Fitting a minibinder to RcsB

RcsB is a bacterial transcriptional regulatory protein, and the target here came from Achromobacter. The site combined a largely nonpolar stretch of helix with neighboring loops and helices bearing both charged and hydrophobic side chains.

The target sequence, which may be one domain of the protein: MRVIAIDDHPLILAGIEQIVNDQPDTRLVGRASTIAELRDLLATTACDVLIADYSLPREDSADGLSLLRQLQRQYPDLKIIVLTMLDNAALIRVIMNSGVAALVSKRDPLNHISIALQSLRGGLTYQSPTMQSLLGESRHAVAGGTLSGREIEVLRLFAAGMSMTEVANKVNRTVKTASAHKVSAMRKLGVKNDSELHAALRDLRLL

The starting minibinder, 78 residues long: MSRFPKKDRRYIELFEEFLRDYKDVKREYERSGGKDEYLRFILRRYEDVYDWAFDNFGEILPSEVIEEFRRLYEEAMR

The two are predicted to dock like this:
């Protein structure tokens, strides 16, 4: 089983490498720290499994869900393990429903990557304990849809303390359009007001 | 460093690189007077990677390496 991992921290990639290479008949065949490096690796390297941090910095304004869907369309046999600190239950439900093979929290011990790889060999999906708990919390919630790159940029600038007028100017849009992006993003995250939004953005860590 | 096997030295080097980046962001945040919310968000990410390293590497690296990680952290954040 040939594995590629993407994460923007070399220390995390080193830990992933050790866990993957300790698995029988499994090896890490590539490492990436950016989406551009990942695209080059996938184009030039045979790969069965991708271990991906959902919350990578976005240079091209694409959101993480758009990337996952694009990779699944372009590489239909690729199994994706999402490894992330993300703990928004509504967004975790959306990621689960996107068809990823496994959800593993970085808050769970690294051996859950080994369990995920073993589950994928058996044709099963896998969710680490923290992800199971979050999915239990969200089973009655209806939230979803794709956060666009523009929506993410608006949220990030708003979290940085900019007014919506300043955000609109920064993204070269009207205040009405920028505010619509904020409202759309809030709906997709399942938050109802700015207080909840600030809490969610702090907990998401990459917006 | 020569007292650690080559594999363990690789982890120590990666942790040192991480700490340099973390210290640089912390210093920039302090220059802002502790008021830059984006830098505070980025600092929280470094804090999470630090916690992740101690939570996970204790099971895959020798205790001497983990002790060296702690020593380097204390020195860097003094």
């Amino acid at each position: 089983m040939r594995v590629i991992a993407i994460d923007d921290h070399p220390l995390i990639l080193a830990g992933i490498e050790q866990i993957v290479n300790d698995q029988p008949d499994t090896r890490l065949v590539g490492r990436a720290s950016t989406i551009a490096e990942l695209r080059d690796l996938l184009a030039t390297t045979a790969c069965d499994v991708l271990i991906a941090d959902y919350s990578l910095p976005r240079e091209d304004s694409a959101d993480g869900l758009s990337l996952l869907r694009q990779l699944q369309r372009q590489y239909p046999d690729l199994k994706i393990i999402v490894l992330t600190m993300l703990d928004n239950a509504a967004l975790i439900r959306v990621i689960m429903n996107s068809g990823v093979a496994a959800l593993v929290s970085k808050r769970d011990p690294l051996n859950h990557i080994s369990i995920a790889l073993q589950s994928l060999r058996g044709g099963l999906t896998y969710q680490s304990p923290t992800m199971q708990s979050l999915l239990g919390e969200s089973r009655h919630a209806v939230a979803g849809g794709t956060l666009s790159g523009r929506e993410i940029e608006v949220l990030r600038l708003f979290a940085a303390g900019m007014s919506m007028t300043e955000v609109a100017n920064k993204v070269n849009r009207t205040v009405k359009t920028a505010s619509a992006h904020k409202v759309s993003a809030m709906r997709k995250l399942g938050v109802k007001n700015d207080s909840e939004l600030h809490a969610a953005l702090r907990d998401l860590r990459l917006l | 460093m020569s007292r650690f096997p080559k594999k363990d030295r690789r982890y120590i080097e990666l942790f040192e690189e991480f700490l340099r980046d973390y210290k640089d962001v912390k210093r920039e945040y302090e220059r802002s007077g502790g008021k830059d919310e984006y830098l505070r968000f980025i600092l929280r990410r470094y804090e999470d990677v630090y916690d992740w390293a101690f939570d996970n590497f204790g099971e895959i690296l020798p205790s001497e390496v983990i002790e060296e990680f702690r020593r380097l952290y204390e020195e860097a954040m003094r």

All structures and outcomes were computed rather than measured, so every effect on binding is a prediction.

At the start, the binder's first helix placed Y11 and F15 against the target's helical stretch from L11 to Q18. Its second helix supplied the other contacts, from F41 to I60. Each mutant was made from the best design so far, the incumbent, and compared with it. Substitutions always refer to the binder.

1. R45→A and D48→A, both in the second helix, were predicted to diminish binding sharply. In the starting design, R45 formed a salt bridge with target D8, and D48 rested against target M85. Alanine has neither charge nor reach, so losing the salt bridge was a plausible cause. However, the mutant could not be placed reliably on the target, and the two effects could not be separated.

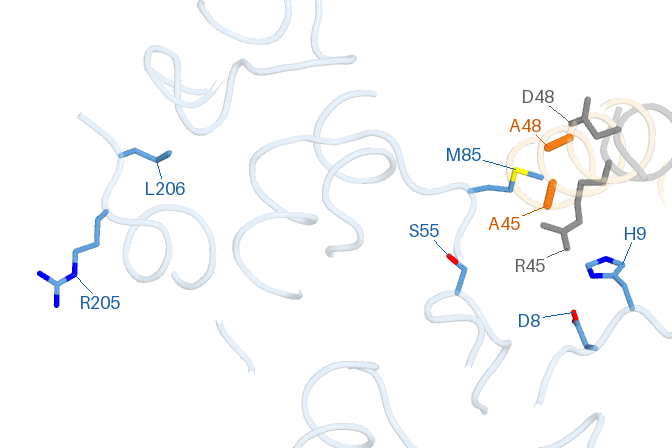
R45→A and D48→A near target D8 and M85, with old side chains in gray, new ones in orange and target residues in blue. In every panel, a dashed line is a polar contact in that particular model; some don't hold up in repeat predictions, and the text doesn't count them.

2. With R44→L and V49→K, the second-helix mutant was predicted to bind more weakly. R44 had paired with target D203 while lying near the like-charged R202, and V49 had nestled against target H9 and I12. No dependable model of the complex emerged. A long, charged lysine may have fitted poorly in valine's place, though the removal of R44 could also have mattered.

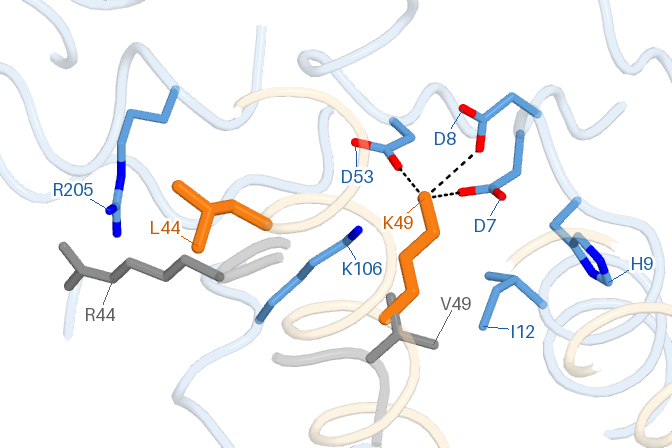
V49→K and R44→L, with target D8, H9, I12 and R205.

3. Y11→F and R44→K were predicted to boost binding, and this mutant became the incumbent. Without its hydroxyl, position 11 lost hydrogen bonds to target Q18 and the A14 backbone, but the ring now lay against both A14 and G15. Such small residues leave room for a flat aromatic group. K44 made no lasting contact, giving up both the attraction to target D203 and the repulsion from R202. Either substitution could have supplied the gain.

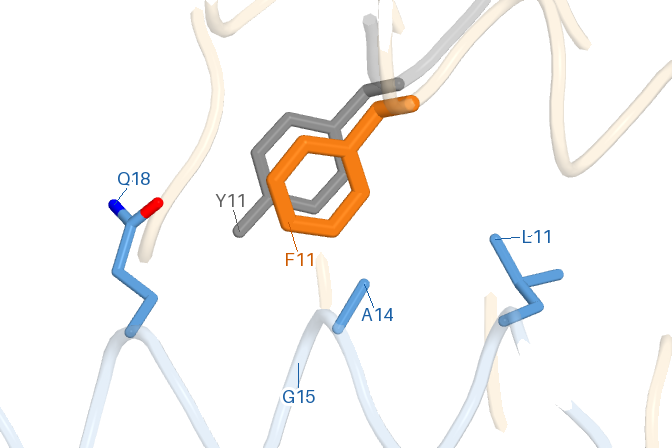
Y11→F beside target A14, G15 and Q18.

4. F41→D, alone in the second helix, was predicted to diminish binding. F41 had only grazed target R202, and aspartate found no consistent partner. Farther away, binder R45 lost its salt bridge to target D8, and binder I60 lost a backbone hydrogen bond to target Q18. The cost may therefore have come from a shift in how the whole helix sat.

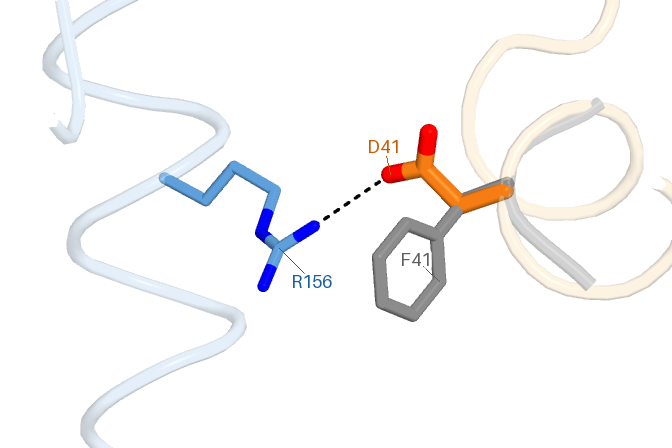
F41→D with target R156, shown with the old binder overlaid on the new pose.

5. The single substitution W52→Y gave a mutant predicted to bind more tightly, and it was carried forward. Tyrosine kept this second-helix position against target I12, K106 and L110, although tryptophan's hydrogen bond to the K106 backbone disappeared. Binder F18, F57 and E59 gained contacts with target H9, I12 and P109, respectively. A smaller side chain perhaps let the surrounding surfaces settle together.

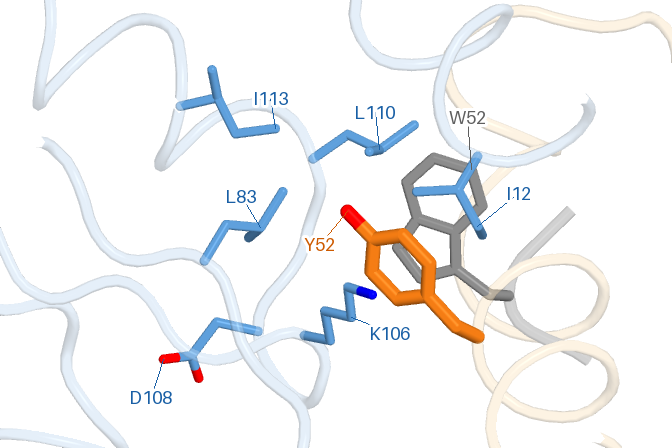
W52→Y among target I12, K106 and L110.

6. Combining L14→V with K44→R was predicted to diminish binding greatly, and left the binder's placement uncertain. In the first helix, L14 had covered target P10 and L11, while K44 had no regular partner. Valine is shorter than leucine and less suited to helices, and arginine may have restored the repulsion from target R202. Both explanations remained tentative.

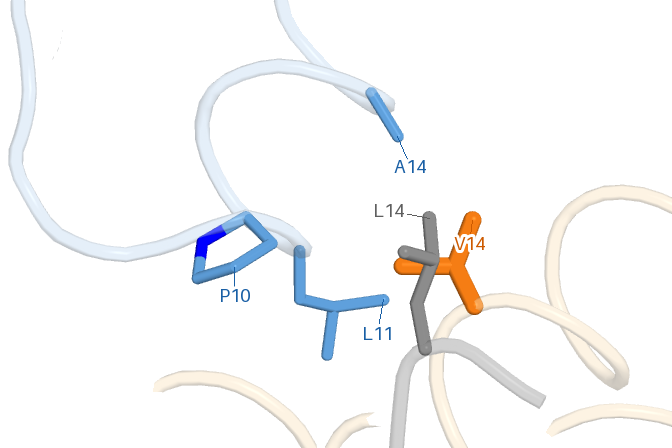
L14→V next to target P10, L11 and A14.

7. The first-helix mutant carrying F11→L and F15→L was predicted to bind far more weakly. The incumbent's F11 lay over target A14 and G15, and its F15 met target L11. Leucine preserves hydrophobicity but lacks a broad, flat face, so shape probably mattered at one or both positions. There was no trustworthy bound structure in which to check.

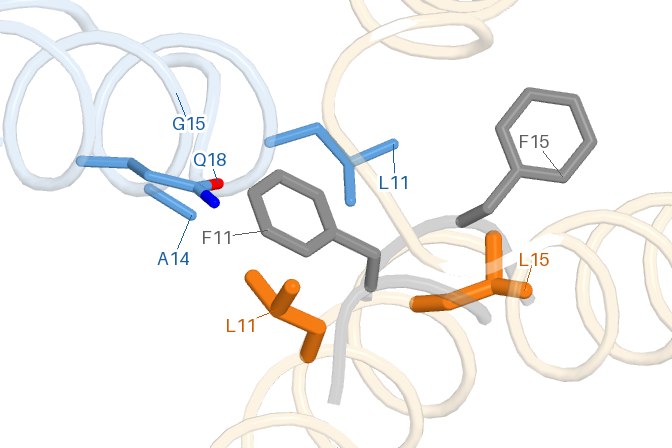
F11→L and F15→L facing target L11, A14 and G15.

8. F18→E in the first helix and F41→W in the second were predicted to boost binding, making a new incumbent. F18 had simply leaned on target H9. E18 touched both H9 and L11 and formed hydrogen bonds to H9 and the L11 backbone, plausibly because a carboxylate suits the exposed amides at the start of a helix. W41 reached target S55, P57 and R205, where F41 had held no stable contact. Binder Y46 also met target H9, while binder N56 and E59 let go of target L110. Neither substitution could be credited alone.

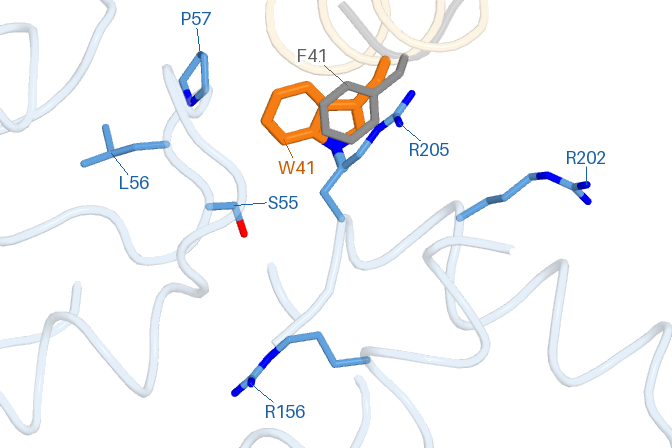
F41→W with target S55, P57, R202 and R205.

9. K44→E and I60→F, both on the second helix, were predicted to diminish binding severely. Neither residue at 44 held on to the target. I60 had touched target G15, Q18, I19 and L110, whereas F60 touched I19, L110 and N111. Binder E18 also lost its hold on target L11, and binder R10 lost a salt bridge to target E17. Either the charge reversal or the new ring might have disturbed the first helix's fit.

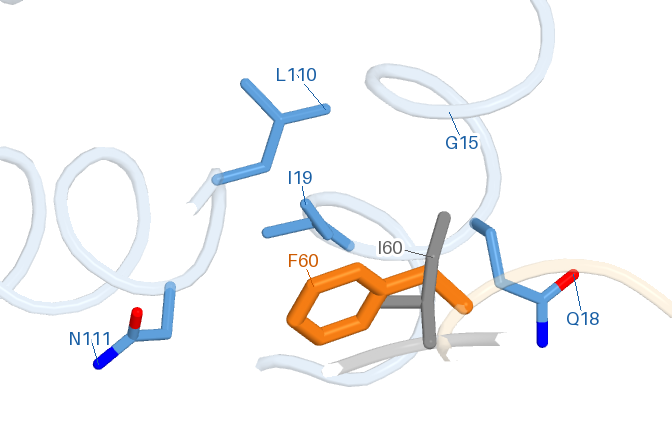
I60→F near target G15, Q18, I19, L110 and N111.

10. When Y38→R accompanied K44→E in the second helix, the mutant was predicted to bind much more weakly. Y38 had only brushed target P57 and R58, and R38 gained a salt bridge to the target's E59. E44 again had no steady partner. Meanwhile, binder E18 lost its hydrogen bond to target H9, binder I60 lost packing against target Q18 and L110, and binder R45 approached the like-charged target R205. Two setbacks sharing E44 cast suspicion on it, although its own contacts offered no explanation.

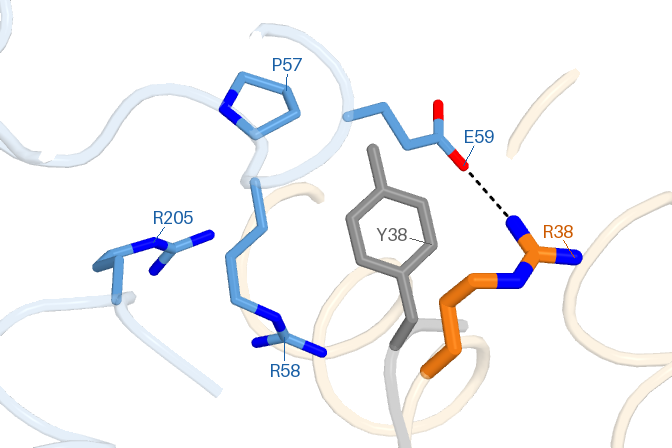
Y38→R beside target P57, R58 and E59.

11. R10→K and E18→Y in the first helix were predicted to diminish binding substantially. K10 reproduced arginine's contacts, pairing with target E17 while sitting near the positive R31. Y18 still touched target H9 but lost both of glutamate's hydrogen bonds and its contact with target L11. Binder Y52 also traded target I12 and L110 for M85 and R107. Position 18 seemed the likelier cause, though it was not changed alone.

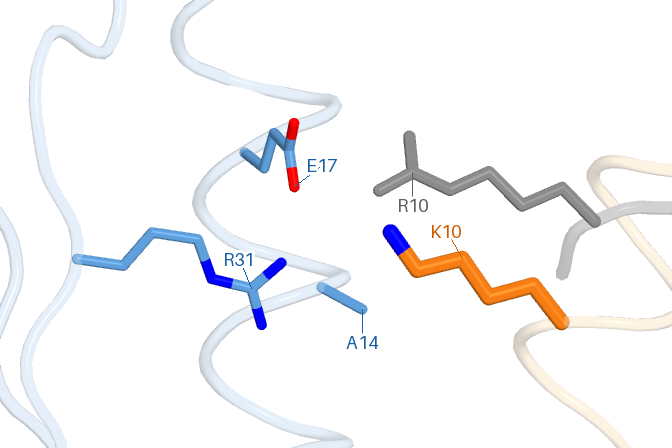
R10→K with target A14, E17 and R31.

12. With Y52→I and I60→F in the second helix, the mutant was predicted to bind more tightly and replaced the incumbent. I52 kept target I12 and K106, and F60 kept target G15, Q18 and I19, though without the backbone hydrogen bond to Q18. Both released target L110, which binder N56 and E59 took up. Less bulk at 52 may have complemented more at 60. F60 was evidently acceptable in this setting, adding to the suspicion of E44 in mutant 9.

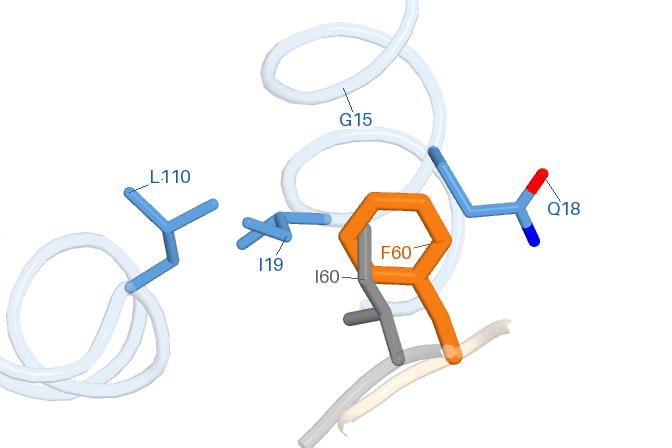
I60→F alongside target G15, Q18, I19 and L110.

13. The first-helix pair F11→I and F15→Y was predicted to diminish binding steeply. I11 retained target A14 but no longer covered G15, while Y15 met target L11 as phenylalanine had. Nearby, binder E18 lost both hydrogen bonds, and binder L14 slid from target L11 to P10. Removing one ring or adding a hydroxyl to the other may have nudged the helix out of position.

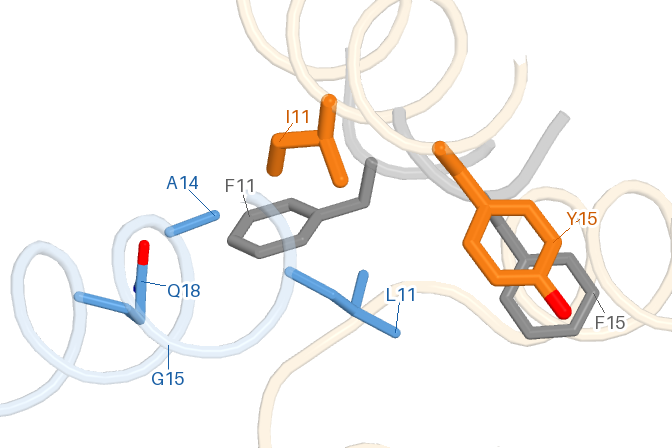
F11→I and F15→Y opposite target L11, A14 and G15.

14. K7→R in the first helix and E37→K in the second were predicted to leave binding about the same, so the incumbent stayed. Either side chain at 7 merely skimmed target Q18, and neither at 37 engaged the target consistently. These positions seemed peripheral enough to tolerate the changes, even a reversal of charge.

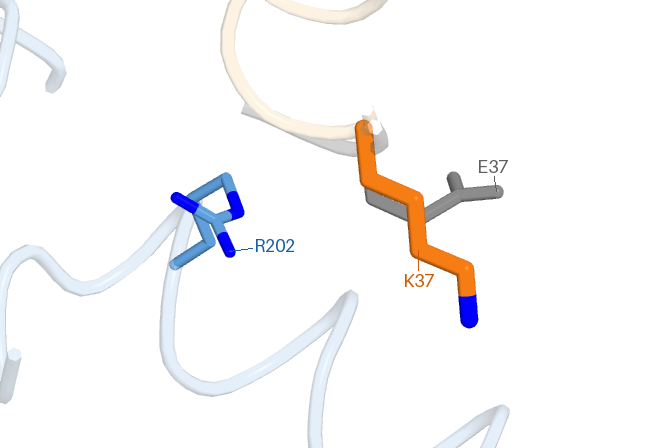
E37→K with target R202.

15. W41→F and E59→L, both in the second helix, were predicted to make little difference to binding and were not kept. W41 had rested on target P57 and R202, whereas F41 only grazed R202 and R205. L59 touched target L110 and N111 but lacked glutamate's hydrogen bonds to their backbones. New contacts elsewhere, including a salt bridge from binder E37 to target R202, may have offset these losses.

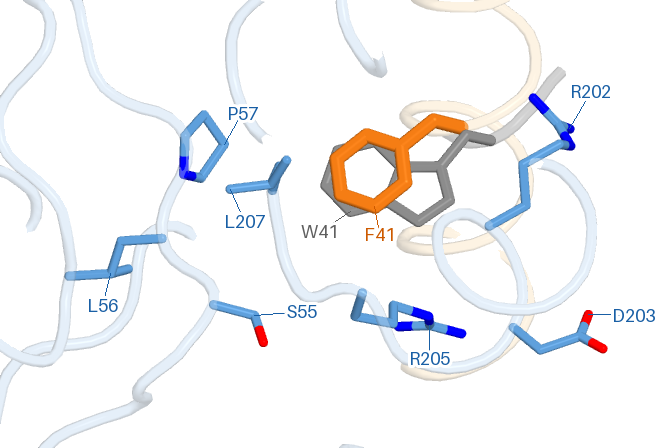
W41→F near target P57, R202 and R205.

The best design overall was mutant 12, predicted to bind far more tightly than the starting design and modeled with a confident interface. Relative to the start, it carried Y11→F, F18→E, F41→W, R44→K, W52→I and I60→F.

Its sequence: MSRFPKKDRRFIELFEEELRDYKDVKREYERSGGKDEYLRWILKRYEDVYDIAFDNFGEFLPSEVIEEFRRLYEEAMR

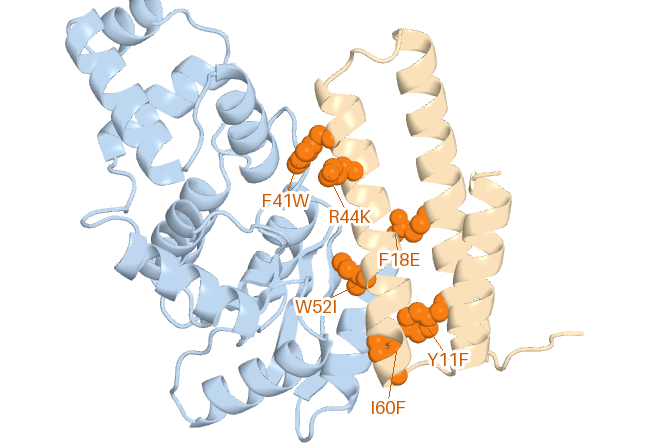
The final complex, with the target in pale blue, the binder in pale orange and side chains that differ from the start as orange spheres.

The predictions favored a binder that covered the target's L11, I12, A14 and G15 with well-fitted hydrophobic side chains. On the binder, that meant phenylalanine at 11 and 15 and leucine at 14, joined by V49 and F57 from the second helix. At 52, tyrosine was preferred to the bulkier tryptophan, and isoleucine did better still when paired with phenylalanine at 60, which lay against target G15, Q18 and I19.

Around that patch, the favored design placed specific polar partners. Binder E18 hydrogen-bonded to target H9 and the L11 backbone, and binder R45 paired with target D8 and D53. Position 41 suited an aromatic residue, though tryptophan was not clearly better than phenylalanine, and lysine was the residue retained at 44 despite making no lasting contact. Binder positions 7, 37 and 59 appeared more forgiving.

The predictions argued against aspartate at 41 and, less directly, against glutamate at 44, lysine at 49, alanines at 45 and 48, tyrosine at 18, and trimming the first helix's hydrophobic side chains. Most of those lessons came from paired substitutions, so they apply most firmly to the combinations tried. In general, the predictions favored adding contacts only where the central packing and the polar anchors at binder positions 18 and 45 stayed in place.